# Side-chain preferences of a minibinder against a Dietzia DNA-binding protein

The target is a DNA-binding protein from Dietzia.

Target sequence: MAQAVLDLLADVGIPAEEGPRLIDHVRDLLRSTTSSQSTPVSQADVNYLRQHAGLDDPSVIDDWNPQSEDQLRAEVAVANATTFMMGTLSREEAAQLLNRDESVVSRRVSNGQLLAVYRDGRPRFPRWQFHNGQALPGLPAVIDALSTLGMDTVAVSSFMVRPNDELDGLPPVDYLVGGGDPEAVVALLESMARS

Starting minibinder: SEKLEKALKYLRKVDPEVADRIKKFYDEYGDEEGSPSTFIIILAIILYMVASEDPDIEIDKMIIDPKKIIIIFKDGGKVILPLRLKKR

Predicted starting complex, target first:
Amino acid sequence: MAQAVLDLLADVGIPAEEGPRLIDHVRDLLRSTTSSQSTPVSQADVNYLRQHAGLDDPSVIDDWNPQSEDQLRAEVAVANATTFMMGTLSREEAAQLLNRDESVVSRRVSNGQLLAVYRDGRPRFPRWQFHNGQALPGLPAVIDALSTLGMDTVAVSSFMVRPNDELDGLPPVDYLVGGGDPEAVVALLESMARS
Amino acid sequence: SEKLEKALKYLRKVDPEVADRIKKFYDEYGDEEGSPSTFIIILAIILYMVASEDPDIEIDKMIIDPKKIIIIFKDGGKVILPLRLKKR
Repeated sequence: MAQAVLDLLADVGIPAEEGPRLIDHVRDLLRSTTSSQSTPVSQADVNYLRQHAGLDDPSVIDDWNPQSEDQLRAEVAVANATTFMMGTLSREEAAQLLNRDESVVSRRVSNGQLLAVYRDGRPRFPRWQFHNGQALPGLPAVIDALSTLGMDTVAVSSFMVRPNDELDGLPPVDYLVGGGDPEAVVALLESMARS
Repeated sequence: SEKLEKALKYLRKVDPEVADRIKKFYDEYGDEEGSPSTFIIILAIILYMVASEDPDIEIDKMIIDPKKIIIIFKDGGKVILPLRLKKR
């Protein structure tokens, strides 16, 4: 049975070296539902997590009714880890997708032509930046904006793939693929960062 | 979603009724392949599978709606996973 969970994790794209750690986090979360609560969740904790948890839509915190601060932290940690690992590629996977050597991928990161997010000193490559085996048109302008705004990786991923009324109802990734002006996407990112 | 279907294959071996409920929900409310919300649904399956393996943990029910997934245990504990899905 433990092997079945590990096999599931591999099939959904969780790297083999991360699977056991994720299972440990999941077990910790499950055990927290039966433990004595340490501290009730305060409005200040909710507000802080709304701003910093890296969730897809921070407003979902308003509907999230955890029983304790420790449980909330465990739930957020597991959700963030899962979303991050499933929403990114390794350097090897990015190289295979682009049909290039890994050294080319590393050089493109250095040149601002691909986005890498580092975890445990290892680069992860957000999936949204690729379309039909290529980096998105206008990607360097988007990367430049992100480097100056300091935005959360999960929030950026959600923005890039969700339909946007300011882009004629298109997700930013589809807008760019269709020849849209990258500066329109950059302007929206800047607006989102100020809110 | 290819990843969701793979995860559902494993869940069907453990609890086919819950797997069918998740599949039906996703068909009605599902997001794009690779979206964070789809990954949270897959996480709910992982939690269900891990909890089902532990003889000290007994699941009471799962509540699934566009704003959240709740797993409720027989001892009254619960896990809440936030979603933000819109009806297709």

All structures and binding effects described here are computed predictions, and none is measured experimentally.

## The helical face and its flanking strands

In round 1, I46->M/E53->K/F73->Y makes predicted binding much weaker. In the starting design, I46 rests against target L8 and L9, E53 hydrogen-bonds to the backbone of target A2, and F73 meets target L30 and T33. The variant has no reliable pose, so contacts cannot identify the damaging edit.

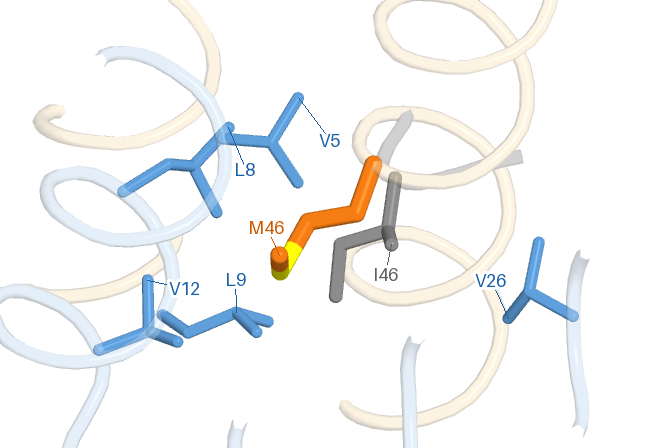
I46->M, overlaid on the earlier pose near target L8 and L9, with the old side chain gray, the new one orange and target residues blue. Here and below, any dashes link polar atoms that lie close in one sampled model; only those that persist from model to model count as bonds in the text.

In round 2, the K3->I/F39->L/P82->E variant reduces predicted binding. I3 cannot keep lysine's hydrogen bond to the backbone of target V12, L39 loses hold of target T83, M86 and G87, and E82 leaves target V60 and W64. The binder shifts, and new salt bridges to target R27 and R31 apparently fail to compensate.

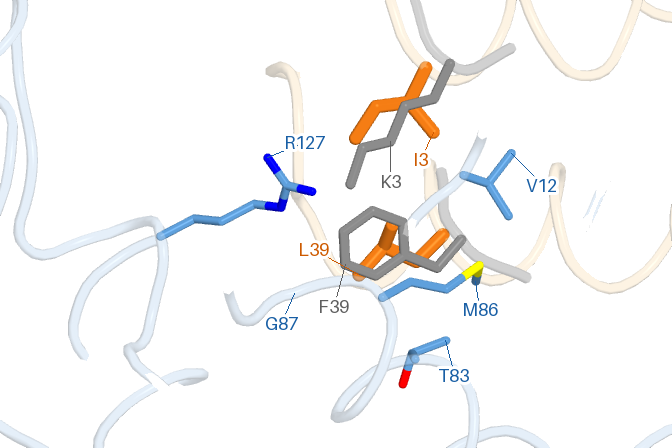
K3->I/F39->L beside target V12, T83, M86 and G87.

Our model suggests that F39->W/A51->F, in round 3, severely hinders recognition. Both edits enlarge side chains already in contact, F39 with target T83, M86 and G87, and A51 with target L30. Crowding is plausible, although no dependable pose confirms it.

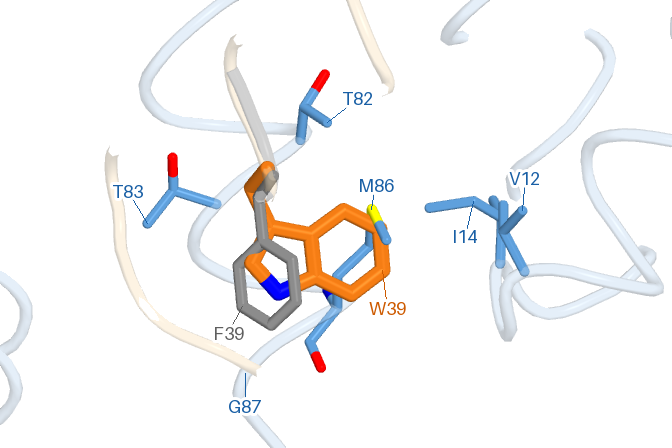
F39->W, overlaid on the earlier pose near target T83, M86 and G87.

With Y10->R/L43->V in place in round 4, the binder is predicted to underperform the working design. R10 forms salt bridges with target D7 and D11 but lacks the ring's packing against the latter. The shorter V43 keeps target T82 and loses V78. The added charge pairs may be worth less than the lost packing.

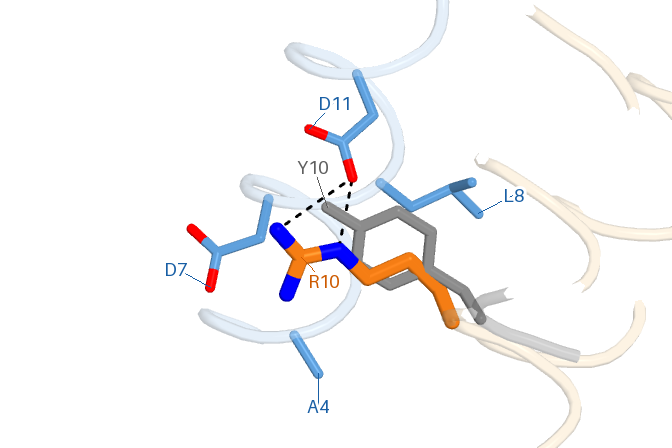
Y10->R beside target D7, L8 and D11.

Round 5 brings Y10->L/M49->V/F73->Y, and predicted affinity worsens sharply. Leucine cannot supply Y10's hydrogen bond to target D11, and both Y10 and M49 give way to smaller residues over target L8. Without a trustworthy pose, these costs cannot be separated from that of Y73.

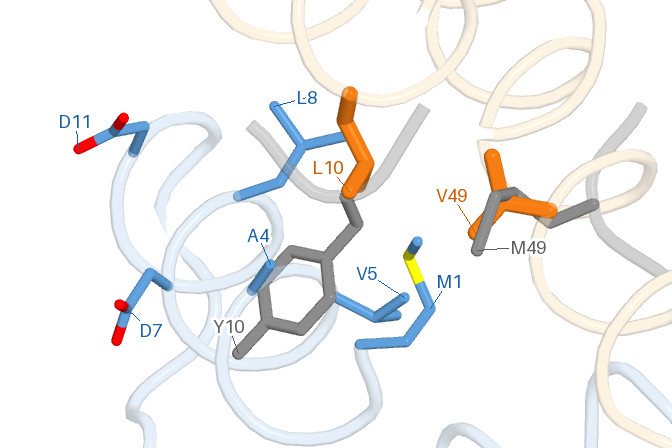
Y10->L/M49->V near target D7, L8 and D11.

For L43->I/F73->R, in round 6, the model returns essentially unaltered binding. I43 stays on target T82 and exchanges V78 for A79, while R73 replaces aromatic packing with hydrogen bonds to target T33 and the L30 backbone. Salt bridges gained elsewhere may balance the packing lost. The starting sequence remains the working design.

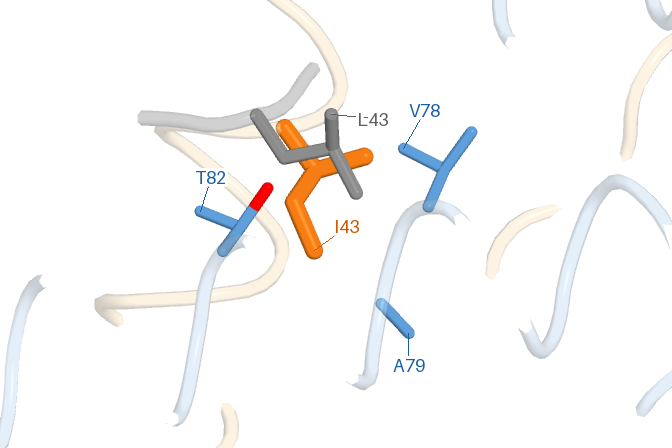
L43->I beside target V78, A79 and T82.

In round 7, Y10->E/E53->N makes predicted binding far weaker. Glutamate replaces a ring lying against target D7, L8 and D11, where the two aspartates would probably repel it. No credible pose shows whether N53 still reaches the target's amino terminus.

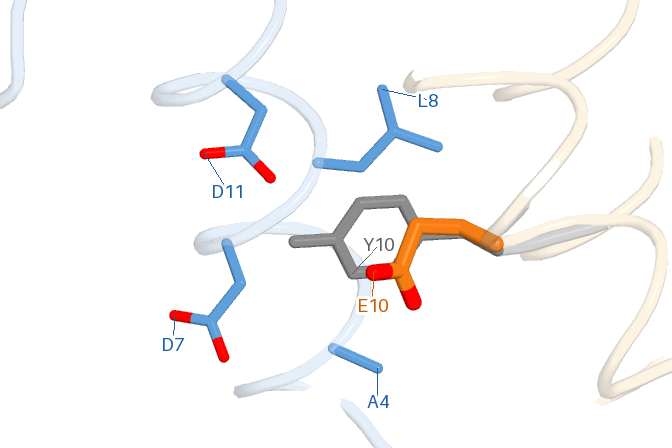
Y10->E, overlaid on the earlier pose near target D7, L8 and D11.

## The binder's third helix and third strand

In round 8, the F39->H/P82->Y variant improves predicted binding and becomes the working design. H39 keeps a ring against target T83 and M86 but loses G87. Y82 gives up proline's contacts with target V60 and W64 without finding a stable partner. The contacts do not explain this gain.

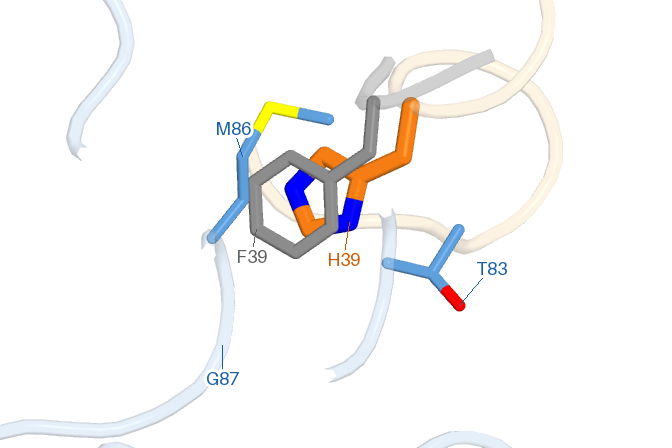
F39->H beside target T83, M86 and G87.

Our model suggests that L43->M/D65->W, in round 9, greatly hinders recognition. Binder L43 sits against target V78, A79 and T82, whereas binder D65 has no persistent contact. Flexible methionine may fit this patch less well than branched leucine, or tryptophan may disturb the binder's first strand. The variant cannot be placed reliably.

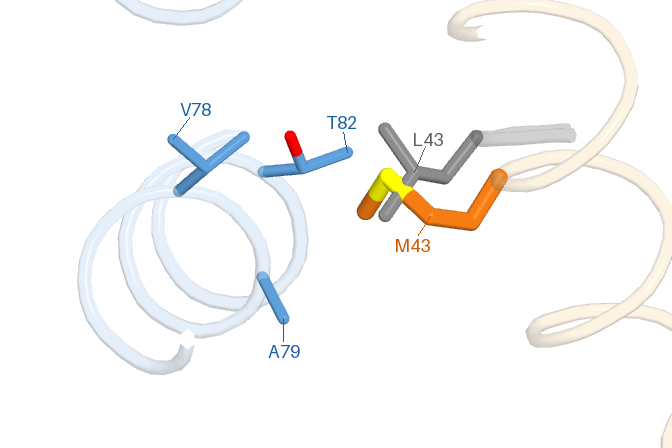
L43->M near target V78, A79 and T82.

With H39->E/D56->E/K78->L in place in round 10, the binder is predicted to fall far below the working design. E39 keeps target M86 but loses T83, E56 pairs with target R31, and L78 moves from target D63 to W64 as the pose shifts. A carboxylate is probably a poor substitute for a ring against methionine, though its effect is not isolated.

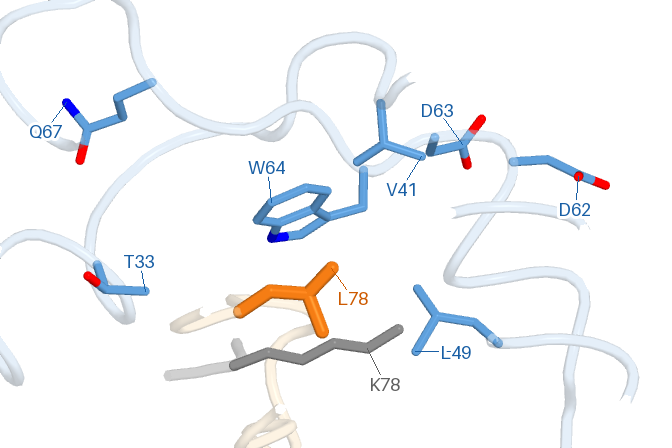
K78->L near target D63, W64 and Q67.

Round 11 brings I42->A/A51->Y/D54->Q, and computed affinity drops steeply, leaving the pose uncertain. Alanine removes most of the side chain that meets target V12 and M86, tyrosine adds bulk against target L30, and neutral glutamine cannot keep D54's salt bridge to target R31. Each could contribute.

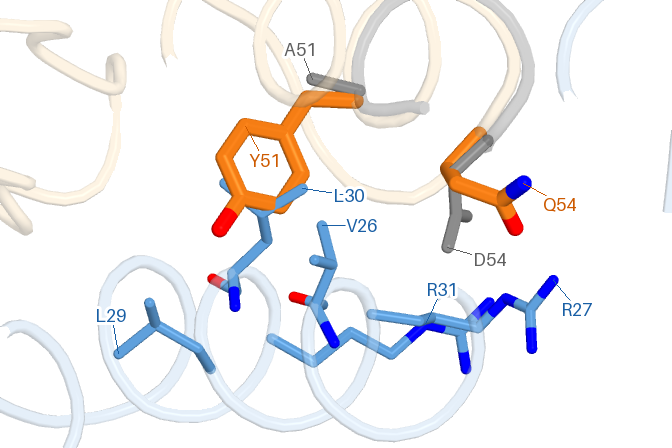
A51->Y/D54->Q, overlaid on the earlier pose near target R27, L30 and R31.

For V18->I/L47->T/F73->T, in round 12, the model returns improved binding, and all three edits enter the working design. T47 touches target V26 and L30, where leucine reaches only V26. T73 merely grazes target L30, surrendering the ring's contacts with T33 and T34, and binder position 18 stays off the interface. Smaller side chains may let the helices settle together, since binder V50 now reaches target I23 and binder D54 pairs with target R27.

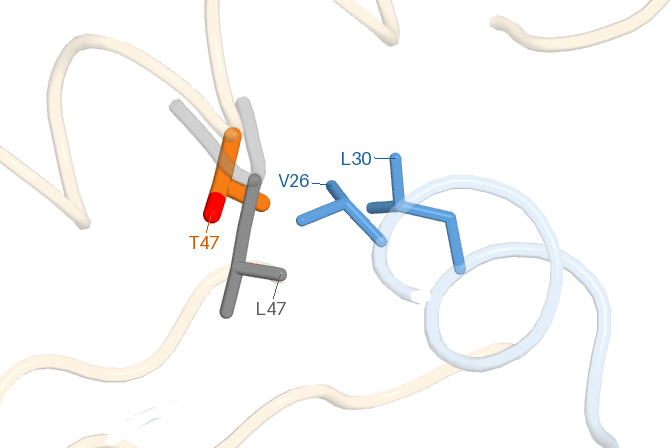
L47->T beside target V26 and L30.

In round 13, L43->M/Y82->H makes predicted binding much weaker. M43 keeps target V78 and T82 but loses A79. In the working design Y82 now lies against target W64 and L72, whereas H82 meets target L55 and hydrogen-bonds to E75. The binder shifts and its H39 and I40 both leave target T83, suggesting that the third helix is less well seated.

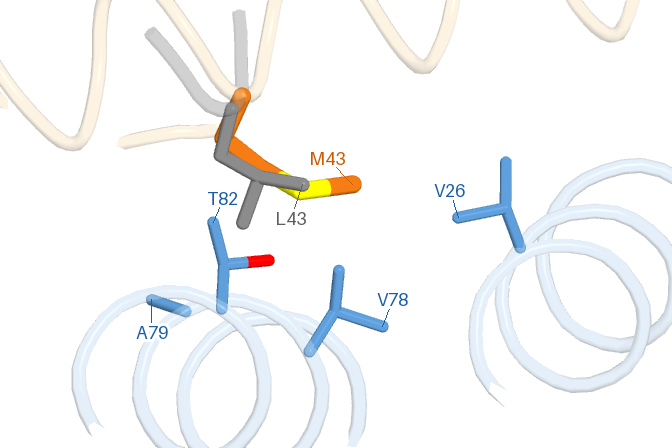
L43->M among target V26, V78, A79 and T82.

## The binder's loops and the ends of its third helix

In round 14, the E32->D/L43->V/Y82->P variant reduces predicted binding. D32 settles against target P163, which glutamate only brushes, but V43 again loses target V78, and P82 keeps target W64 without L72. Binder I40 also loses target A79 and T83, so thinner nonpolar packing is a likely cause.

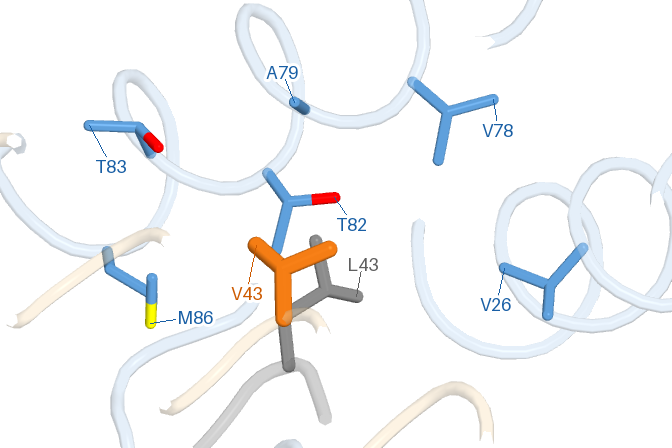
L43->V near target V78, A79, T82 and T83.

Our model suggests that K6->R/D56->H/G77->I, in round 15, hinders recognition. R6 adds a hydrogen bond to the backbone of target D11, and I77 reaches target W64 where glycine makes little contact. However, H56 trades a salt bridge to target R31 for a hydrogen bond, and binder Y82 loses target L72. These losses may outweigh the additions.

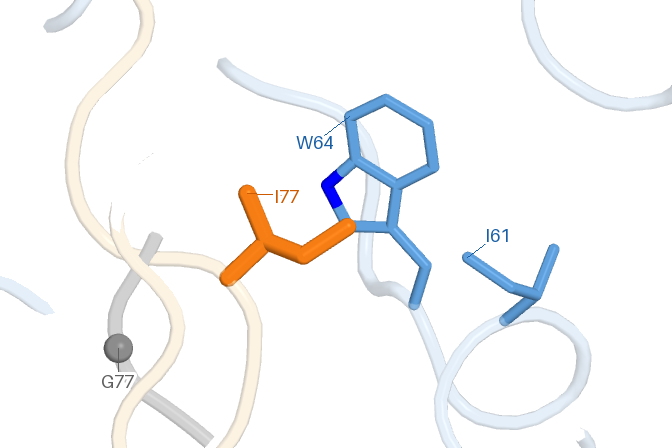
G77->I near target I61 and W64, with the old binder overlaid on the new pose.

With H39->Y/E53->G in place in round 16, the binder is predicted to outbind the working design, and it takes over that role. Y39 covers target T83, M86 and G87 and hydrogen-bonds to the M86 backbone, combining phenylalanine's reach with a polar anchor. G53 loses target V5 and only skims M1. The contacts point to tyrosine as the source of the gain, but neither edit is tested alone.

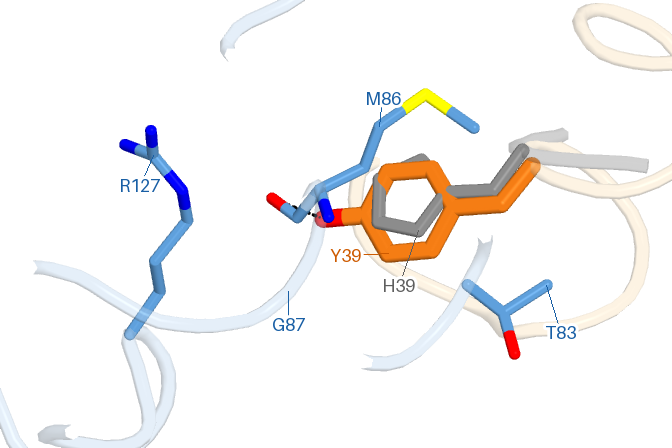
H39->Y beside target T83, M86 and G87.

Round 17 brings E32->I/Y39->L, and predicted affinity worsens greatly. I32 loses glutamate's faint contact with target V161 and P163, while L39 retains only target M86, without the hydrogen bond. The pose shifts, as it does with leucine in round 2, consistent with a ring at binder position 39 helping to orient the helix.

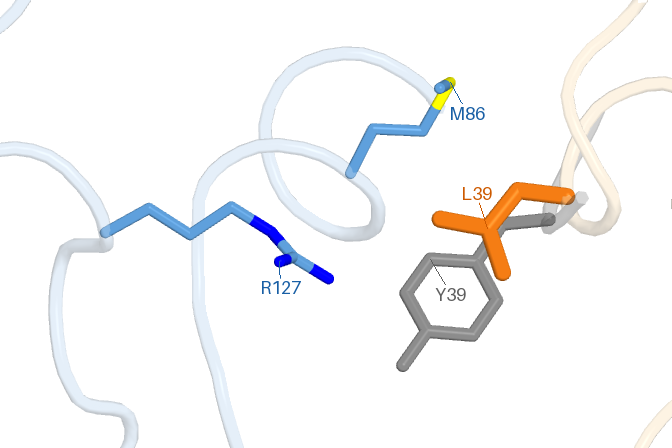
Y39->L near target M86 and R127, with the old binder overlaid on the new pose.

## The interface as a whole

The best design comes from round 16 and is predicted to bind far better than the start. It carries V18->I/F39->Y/L47->T/E53->G/F73->T/P82->Y.

Final sequence: SEKLEKALKYLRKVDPEIADRIKKFYDEYGDEEGSPSTYIIILAIITYMVASGDPDIEIDKMIIDPKKIIIITKDGGKVILYLRLKKR

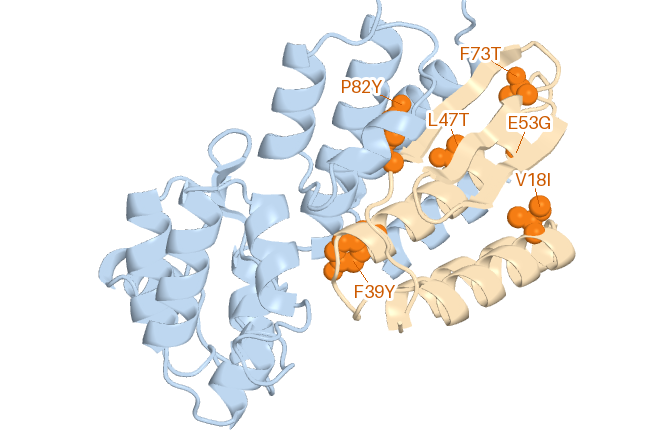
The final complex, with the target pale blue, the binder pale orange and side chains that differ from the start as orange spheres.

The predictions favor an interface carried by the binder's third helix, although grouped edits make each positional preference an inference. Binder I42, I46 and M49 cover the nonpolar patch formed by target L8, L9 and V12, while binder T47, V50 and A51 meet the surface around target V26 and L30. Binder position 39 suits a single aromatic ring, with tyrosine also bonding to the backbone of target M86. Position 43 suits leucine or isoleucine against target T82.

Around this core, the favored binder places Y10 against target D7, L8 and D11, and Y82 against target W64 and L72. It keeps acidic residues at 54 and 56 opposite target R27 and R31, and needs no large side chain at 53 or 73. The predictions argue against binders with leucine, glutamate or tryptophan at 39, valine or methionine at 43, aromatic bulk at 51 or tyrosine at 73, and against giving up established packing for additional salt bridges.